Target, a DUF3168 domain-containing protein from Bacillota: MLIDDIATYLAAGGLGAVGVDILKGRMPDQPDNMLVLYPTGGYPPDPVLPDVHLTVQVRVRDKSYSQAHLRIWQAFNLLDRPGNRLVVVDGRKMVVQALQPPFFLEQDGNGRFSFVFNISARTRRD

Starting binder, a 68-residue minibinder: MIFYVDDDGDILDASDFDAKKLKKLVPGKRITLMNDGEVLGEYIVKKKKKSQNSPNGEPEYVIFLEKL

The two are predicted to dock like this:
């Protein structure tokens, strides 16, 4: 649910198409250029604000270093907006923030460049 | 971060942590909530509590509001 809303939000922001080059939980060998969201866990329920508090890795791969760098920073700017951290997708609210700025991860065996950063995302427990 | 919630626990807004702003958010304080220039309404602060699940150890608080 929450990771689906993050993907939808990024697609609405112009970063790609869900199910085509914005994927969740896997990074297949094709297409070369994509953005992937990996759920990476979260935090225990907060007794003060009973929410679902998840962490998600945002990863971009591209054959072009500069395009990978551009796209990961575009994702970062959409997900880490100082002064306006409330995101609404299809009437569902979540609070999103980045845990660090984007950084270079690797160049793979096919010469493709990957950048990553992590976010926290919170929503009301249903 | 500072979360603003209504009587039902729904998040109305979330803003960056600001210790001076937080100090002024005391019970009985009247505030106007706005989102991107749109007035959401006027509210009274009922209480504030420290959240326990800060992702980077950053201070997080929840401001409980009642709509006027």

The site spans several target strands and their flanking loops. Its nonpolar residues include V48, L49, L86 and V95, while R81, R85, K93, R122 and R124 supply positive charge and D46 supplies negative charge. All structures and binding effects described here come from computation, not from experiment. Each step mutates the current lead, initially the starting binder, and is judged against it.

## Step 1: Positions 1 and 60

The mutations are M1->D/E60->K. Binder M1, in the first strand, packs against target R85, V95 and Q97, while E60, in the fifth, forms a salt bridge with target R122.

After M1->D/E60->K, the predicted affinity for the target is lower, and both mutations are dropped. No reliable bound structure emerges. Either the loss of methionine's packing or a positive charge facing R122 could be responsible.

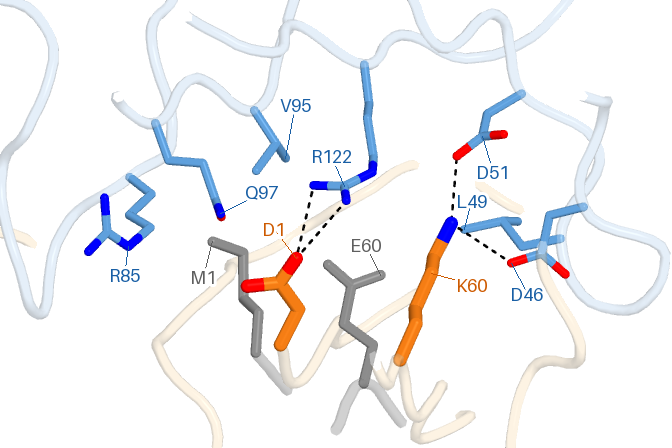
E60->K and M1->D near target R85, V95, Q97 and R122, with old side chains gray, new ones orange and target residues blue. Dashes in these pictures mark polar contacts in a single prediction; the text follows the consensus of the predictions, so the two can differ.

## Step 2: Positions 14 and 49

A14->K/K49->R alters two binder strands. A14 rests on target V95, and K49 lies against target V48.

In this variant, the binder's predicted hold is weaker, so the lead stands. Its placement on the target is uncertain. A long, charged lysine may fit poorly where alanine meets V95, although the arginine could also contribute.

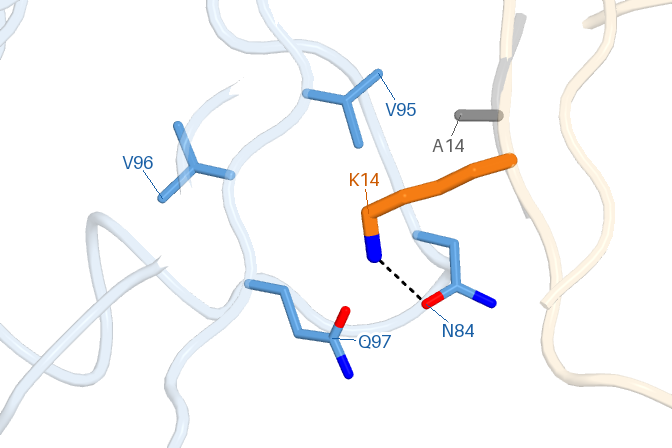
A14->K beside target N84, V95 and Q97.

## Step 3: Position 62

V62->M replaces a valine in the binder's fifth strand that packs against target V48.

Predicted engagement of the target wanes, and valine stays. The complex cannot be modelled with confidence. Both residues are nonpolar, so shape may matter: valine is compact and favors strands, whereas methionine is longer and more flexible.

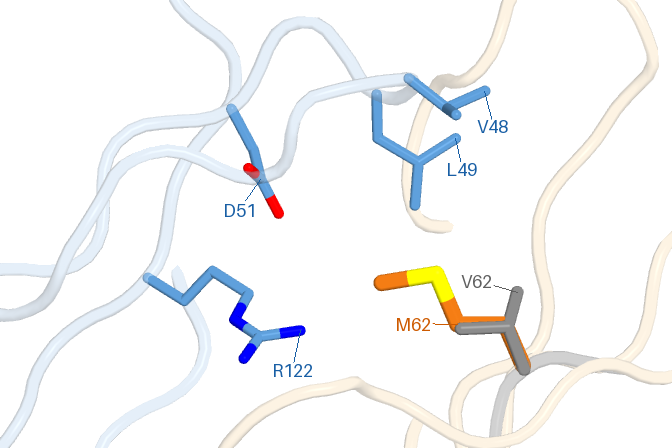
V62->M beside target V48 and L49.

## Step 4: Positions 11, 49 and 60

Next comes I11->M/K49->L/E60->W. Binder loop residue I11 packs on target L49 and V95, and its backbone hydrogen-bonds to target K93. Binder K49 touches target V48, and E60 pairs with target R122.

The bottom line is poorer predicted binding, and nothing is kept. No dependable binding mode is found. Losing the E60 salt bridge is a possible cause shared with step 1, but the mutations cannot be separated.

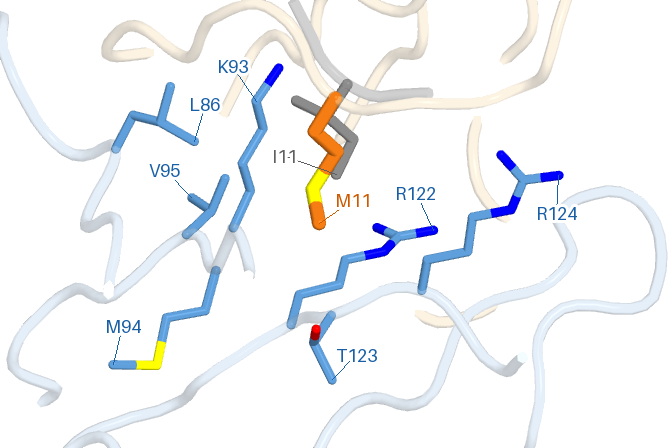
I11->M among target K93, V95 and R124.

## Step 5: Position 16

D16->Q removes a charge from a binder loop. The aspartate packs on target P82, hydrogen-bonds to the backbone of target G83 and forms a salt bridge with target R85.

After D16->Q, the predicted affinity is much higher, and the variant becomes the current lead. Q16 still packs on P82, and their backbones now share a hydrogen bond. Binder S15 settles against G83, and binder E58 takes over the salt bridge with R85. A neutral residue here probably lets the loop seat better, outweighing a lost backbone hydrogen bond from binder N53 to target D46 and the approach of binder E60 to that same acid.

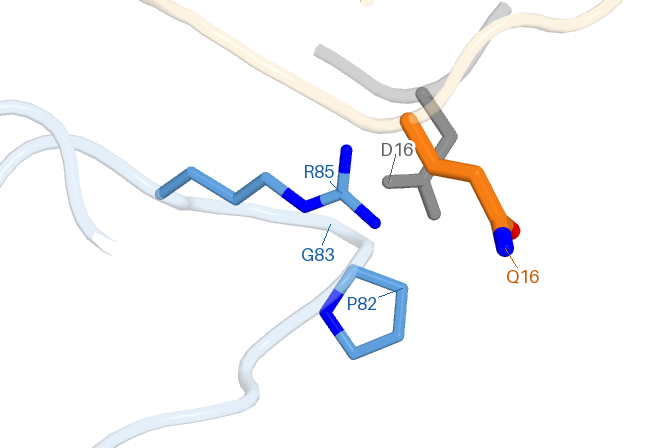
D16->Q beside target P82, G83 and R85.

## Step 6: Positions 15 and 35

In S15->T/N35->H, both positions lie on binder strands. S15 packs on target G83, and N35 hydrogen-bonds to target N84.

The binder's predicted hold is stronger, and both mutations enter the lead. T15 stays on G83, while H35 keeps the bond to N84 and adds packing on target L86. Histidine's ring, which offers both polar atoms and a flat surface, may explain the gain, though threonine's preference for strands could help too.

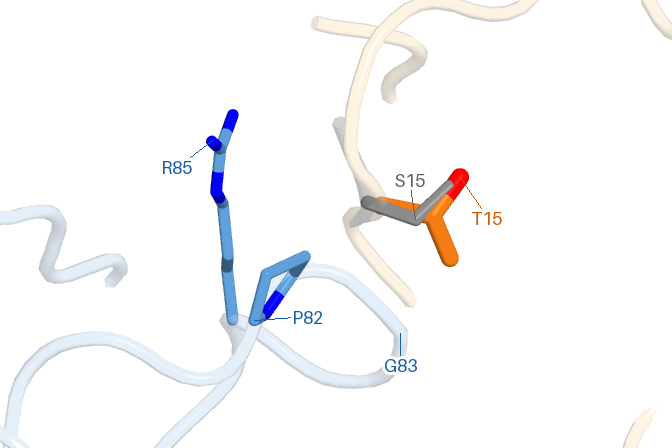
S15->T beside target P82, G83 and R85.

## Step 7: Positions 8 and 58

D8->E/E58->V changes two acidic binder loop residues. D8 only grazes target R124, whereas E58 forms the salt bridge with target R85.

Predicted engagement wanes, and the lead is retained. E8 remains marginal, and V58 finds no stable partner. Contacts shift elsewhere, with binder N56 replacing P55 against target L99. The missing salt bridge is the likeliest cost.

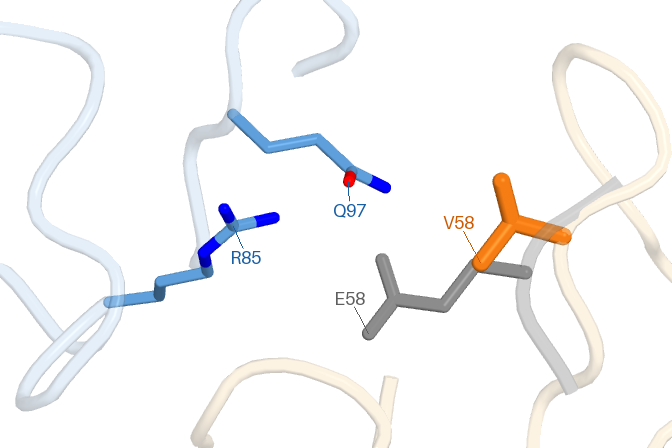
E58->V near target R85 and Q97.

## Step 8: Positions 5, 35 and 52

The set V5->M/H35->L/Q52->R touches separate parts of the site. Binder V5 packs on target L49, H35 contacts target N84 and L86, and loop residue Q52 rests on target P47.

The result is far poorer predicted binding, and the set is discarded. With no trustworthy structure, the cause is unresolved, although leucine cannot reproduce histidine's side-chain hydrogen bonding.

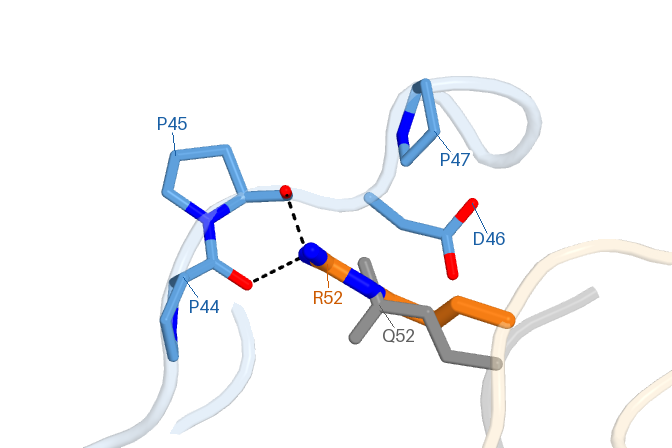
Q52->R beside target P44, P45, D46 and P47.

## Step 9: Position 64

F64->M exchanges an aromatic ring in the binder's fifth strand for a flexible chain. In the current lead, F64 only brushes target V48.

After F64->M, the predicted affinity is about the same, and F64 is kept. Methionine makes no lasting contact, suggesting that this position contributes little to the interface.

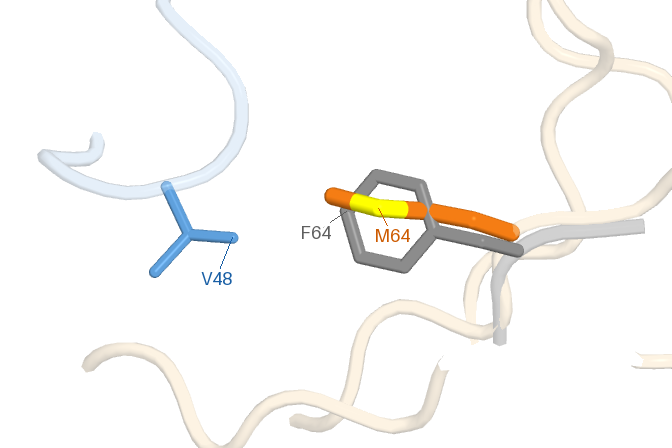
F64->M near target V48.

## Step 10: Positions 3, 16 and 51

This step makes F3->I/Q16->K/S51->Y. Binder F3 packs on target L49, V95 and R122. Q16 bonds to target P82 and packs on it and R85, while loop residue S51 hydrogen-bonds to target D46 and touches target V48.

The predicted hold is much weaker, so the lead stands. I3 reaches only R122, and binder I11 loses target L49 and R124. K16 lacks the backbone bond and brings positive charge close to R85, while Y51 packs on target D46 and L49 without serine's hydrogen bond. Thinner nonpolar packing and charge repulsion plausibly add together.

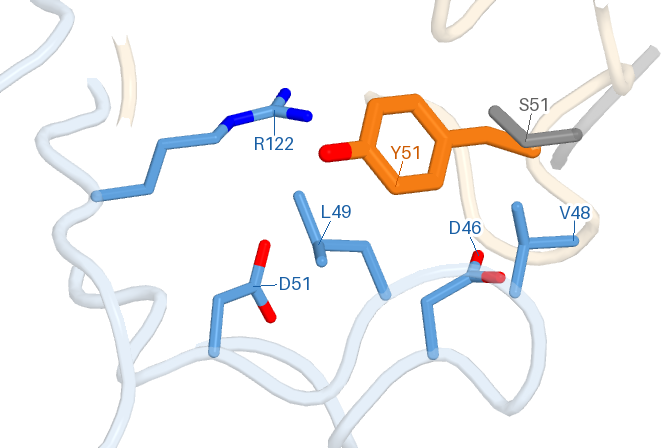
S51->Y among target D46, V48, L49 and R122.

## Step 11: Positions 13, 51 and 54

The mutations are D13->H/S51->Y/S54->R. Binder D13, in the second strand, skims target N84 and L86, and S54 skims target Q97 and R122. S51 contacts target D46 and V48.

Predicted engagement wanes, and none is adopted. H13 packs on N84, and Y51 packs on D46 and V48 and bonds to the target L49 backbone. R54 reaches target Y43 and H53 but sits near positive R122, and binder P55 loses target H53 and L99. Repulsion and a displaced loop may outweigh the new contacts.

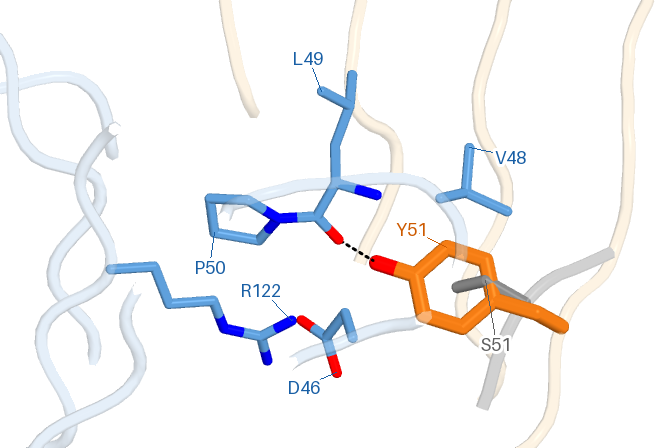
S51->Y beside target D46, V48, L49 and P50.

## Step 12: Positions 13 and 58

D13->W/E58->Q enlarges a binder residue lying just at target N84 and L86, and neutralizes the glutamate paired with target R85.

On balance, predicted binding is poorer, and the lead is unchanged. W13 packs on N84, but binder H35 loses L86, and Q58 merely grazes target Q97. Glutamine is close to glutamate in size, so charge may be what matters at 58, although crowding by tryptophan is also possible.

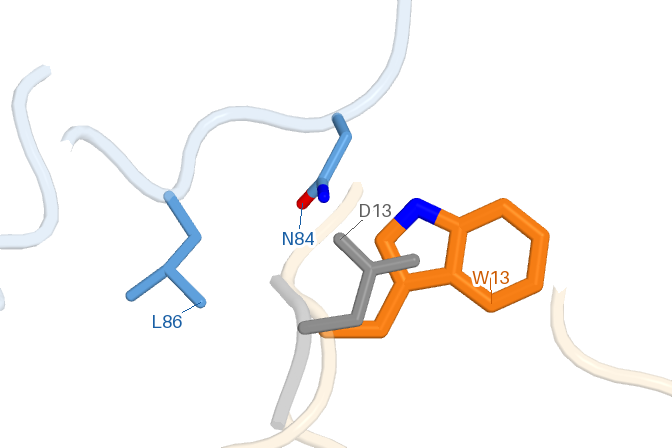
D13->W beside target N84 and L86.

## Step 13: Positions 13, 51 and 52

Next is D13->N/S51->K/Q52->N. Binder D13 has only slight contact with target N84 and L86, S51 bonds to target D46 and packs on V48, and Q52 lies on target P47.

After these mutations, the predicted affinity is higher, and all three join the lead. K51 packs on D46 and V48 and forms a salt bridge with D46, despite the nearby positive charge of target R122. Both asparagines touch the target only lightly. Binder H35 gains a bond to the L86 backbone, N56 and V62 reach target L99 and L49 respectively, and E60 no longer sits close to D46. Better charge matching around D46 is a plausible explanation, though no mutation is tested alone.

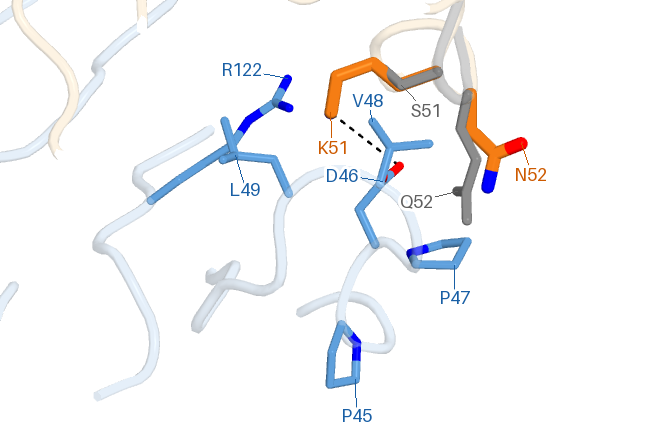
S51->K and Q52->N near target D46, P47, V48 and R122.

## Step 14: Positions 50 and 51

K50->R/K51->E alters neighboring binder lysines. K50 hardly touches target V48, while K51 packs on it and pairs with target D46.

The predicted hold is weaker, and both lysines stay. R50 has no persistent contact. E51 packs on V48 and bonds to its backbone, but the salt bridge is gone and binder E60 again approaches D46. This supports the inference that positive charge at 51 helps.

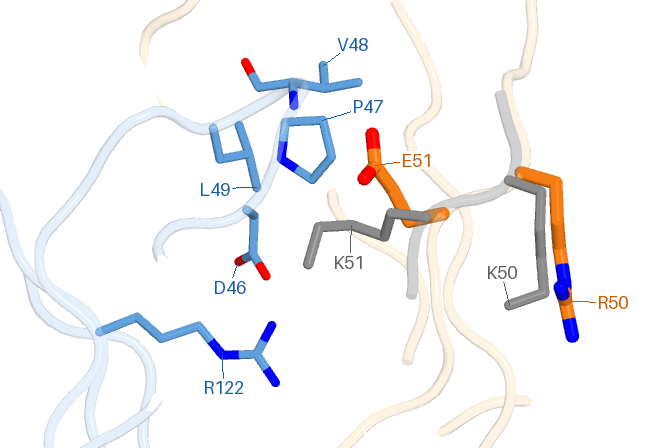
K51->E and K50->R near target D46, V48 and R122.

## Step 15: Positions 15, 58 and 60

In T15->W/E58->D/E60->S, binder T15 starts against target G83. E58 pairs with target R85 and hydrogen-bonds to Q97, and E60 pairs with target R122.

Predicted engagement wanes sharply, and the variant is set aside. W15 covers G83 and N84, and the backbone bond of binder Q16 moves from P82 to G83. Neither D58 nor S60 holds a contact, and binder D10 loses its salt bridge with target K93. Aspartate appears too short at 58, and the lost charge pairs probably account for much of the decline.

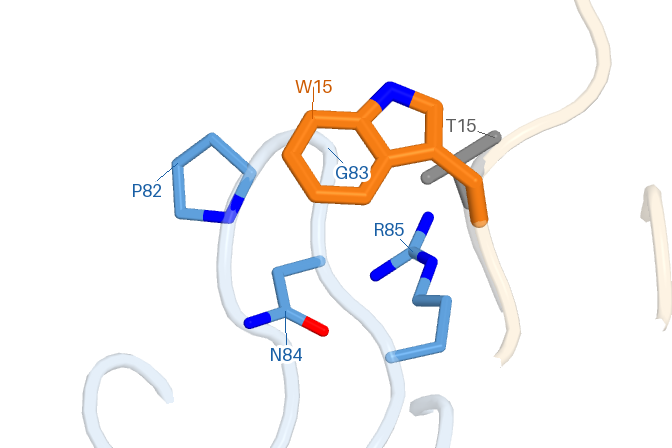
W15 from the T15->W mutation beside target P82, G83, N84 and R85.

## Step 16: Positions 35 and 58

H35->D/E58->P replaces the binder histidine bonded to target N84 and L86, and the glutamate bonded to target R85 and Q97.

The outcome is far poorer predicted binding, so the lead stands. D35 gains a salt bridge with target R81 and packs on N84, but histidine's hydrogen bonds are lost. P58 has no steady partner, and binder T15 and Q16 leave target G83 and P82. The new charge pair apparently cannot offset this wider loosening.

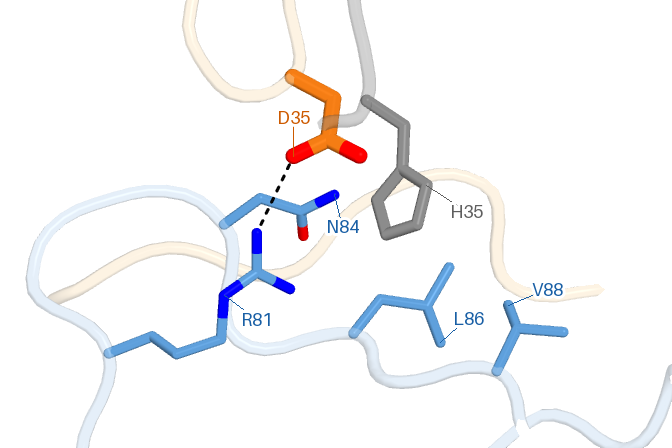
H35->D among target R81, N84, L86 and V88.

## Step 17: Positions 1, 51 and 60

The mutations are M1->A/K51->R/E60->D. Binder M1 packs on target R85, V95 and Q97, K51 pairs with target D46, and E60 pairs with target R122.

After these changes, the predicted affinity is much lower, and none is kept. R51 pairs with target D46 and D51, and D60 preserves the bridge to R122. However, A1 only brushes R85, and binder F3 shifts from target L49 to R122. Because these charge pairs survive, lost packing is the more likely cause.

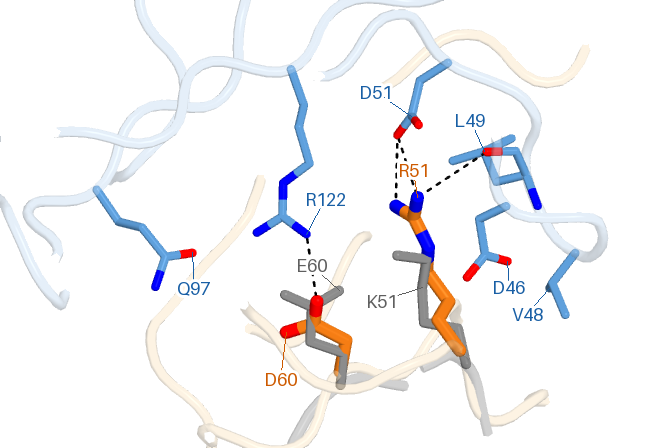
K51->R and E60->D near target D46, V48, D51 and R122.

## What the target asks of a binder

The best design is the lead from step 13. It carries D13->N/S15->T/D16->Q/N35->H/S51->K/Q52->N and is predicted to bind far better than the start, with a confidently modelled interface.

Final sequence: MIFYVDDDGDILNATQFDAKKLKKLVPGKRITLMHDGEVLGEYIVKKKKKKNNSPNGEPEYVIFLEKL

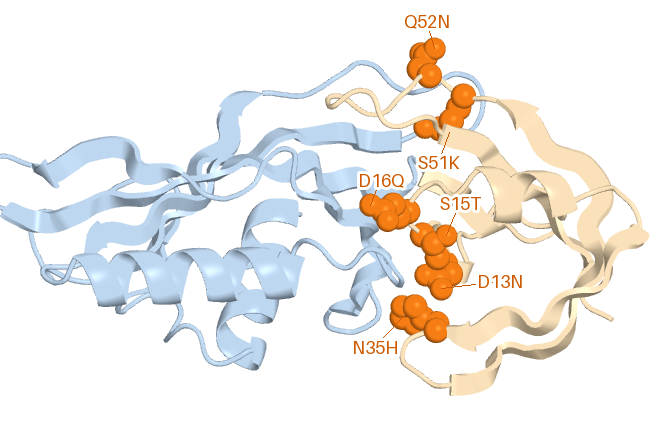
The final complex, with the target pale blue, the binder pale orange and side chains that differ from the start as orange spheres.

The predictions favor a nonpolar center, with binder M1, F3, V5, I11 and A14 covering target L49 and V95, and a compact V62 against target V48 and L49. Along target P82 to L86, they favor neutral glutamine at binder position 16, a small residue at 15, and histidine at 35 for both hydrogen bonding and packing. Binder P55 adds packing on target Y43, H53 and L99.

Around this center, they favor complementary charges: binder E58 for target R85, an acid at 60 for target R122, and K51 for target D46. Binder D10 and D36 also pair with target K93 and R81. Position 64 appears tolerant, at least of methionine.

The models argue against methionine at 62, replacing E58, shrinking M1 or F3, and placing positive charge at 16, 54 or 60 beside target arginines. Most of these warnings rest on combined mutations, so they are less certain than the single-mutation results at 16 and 62.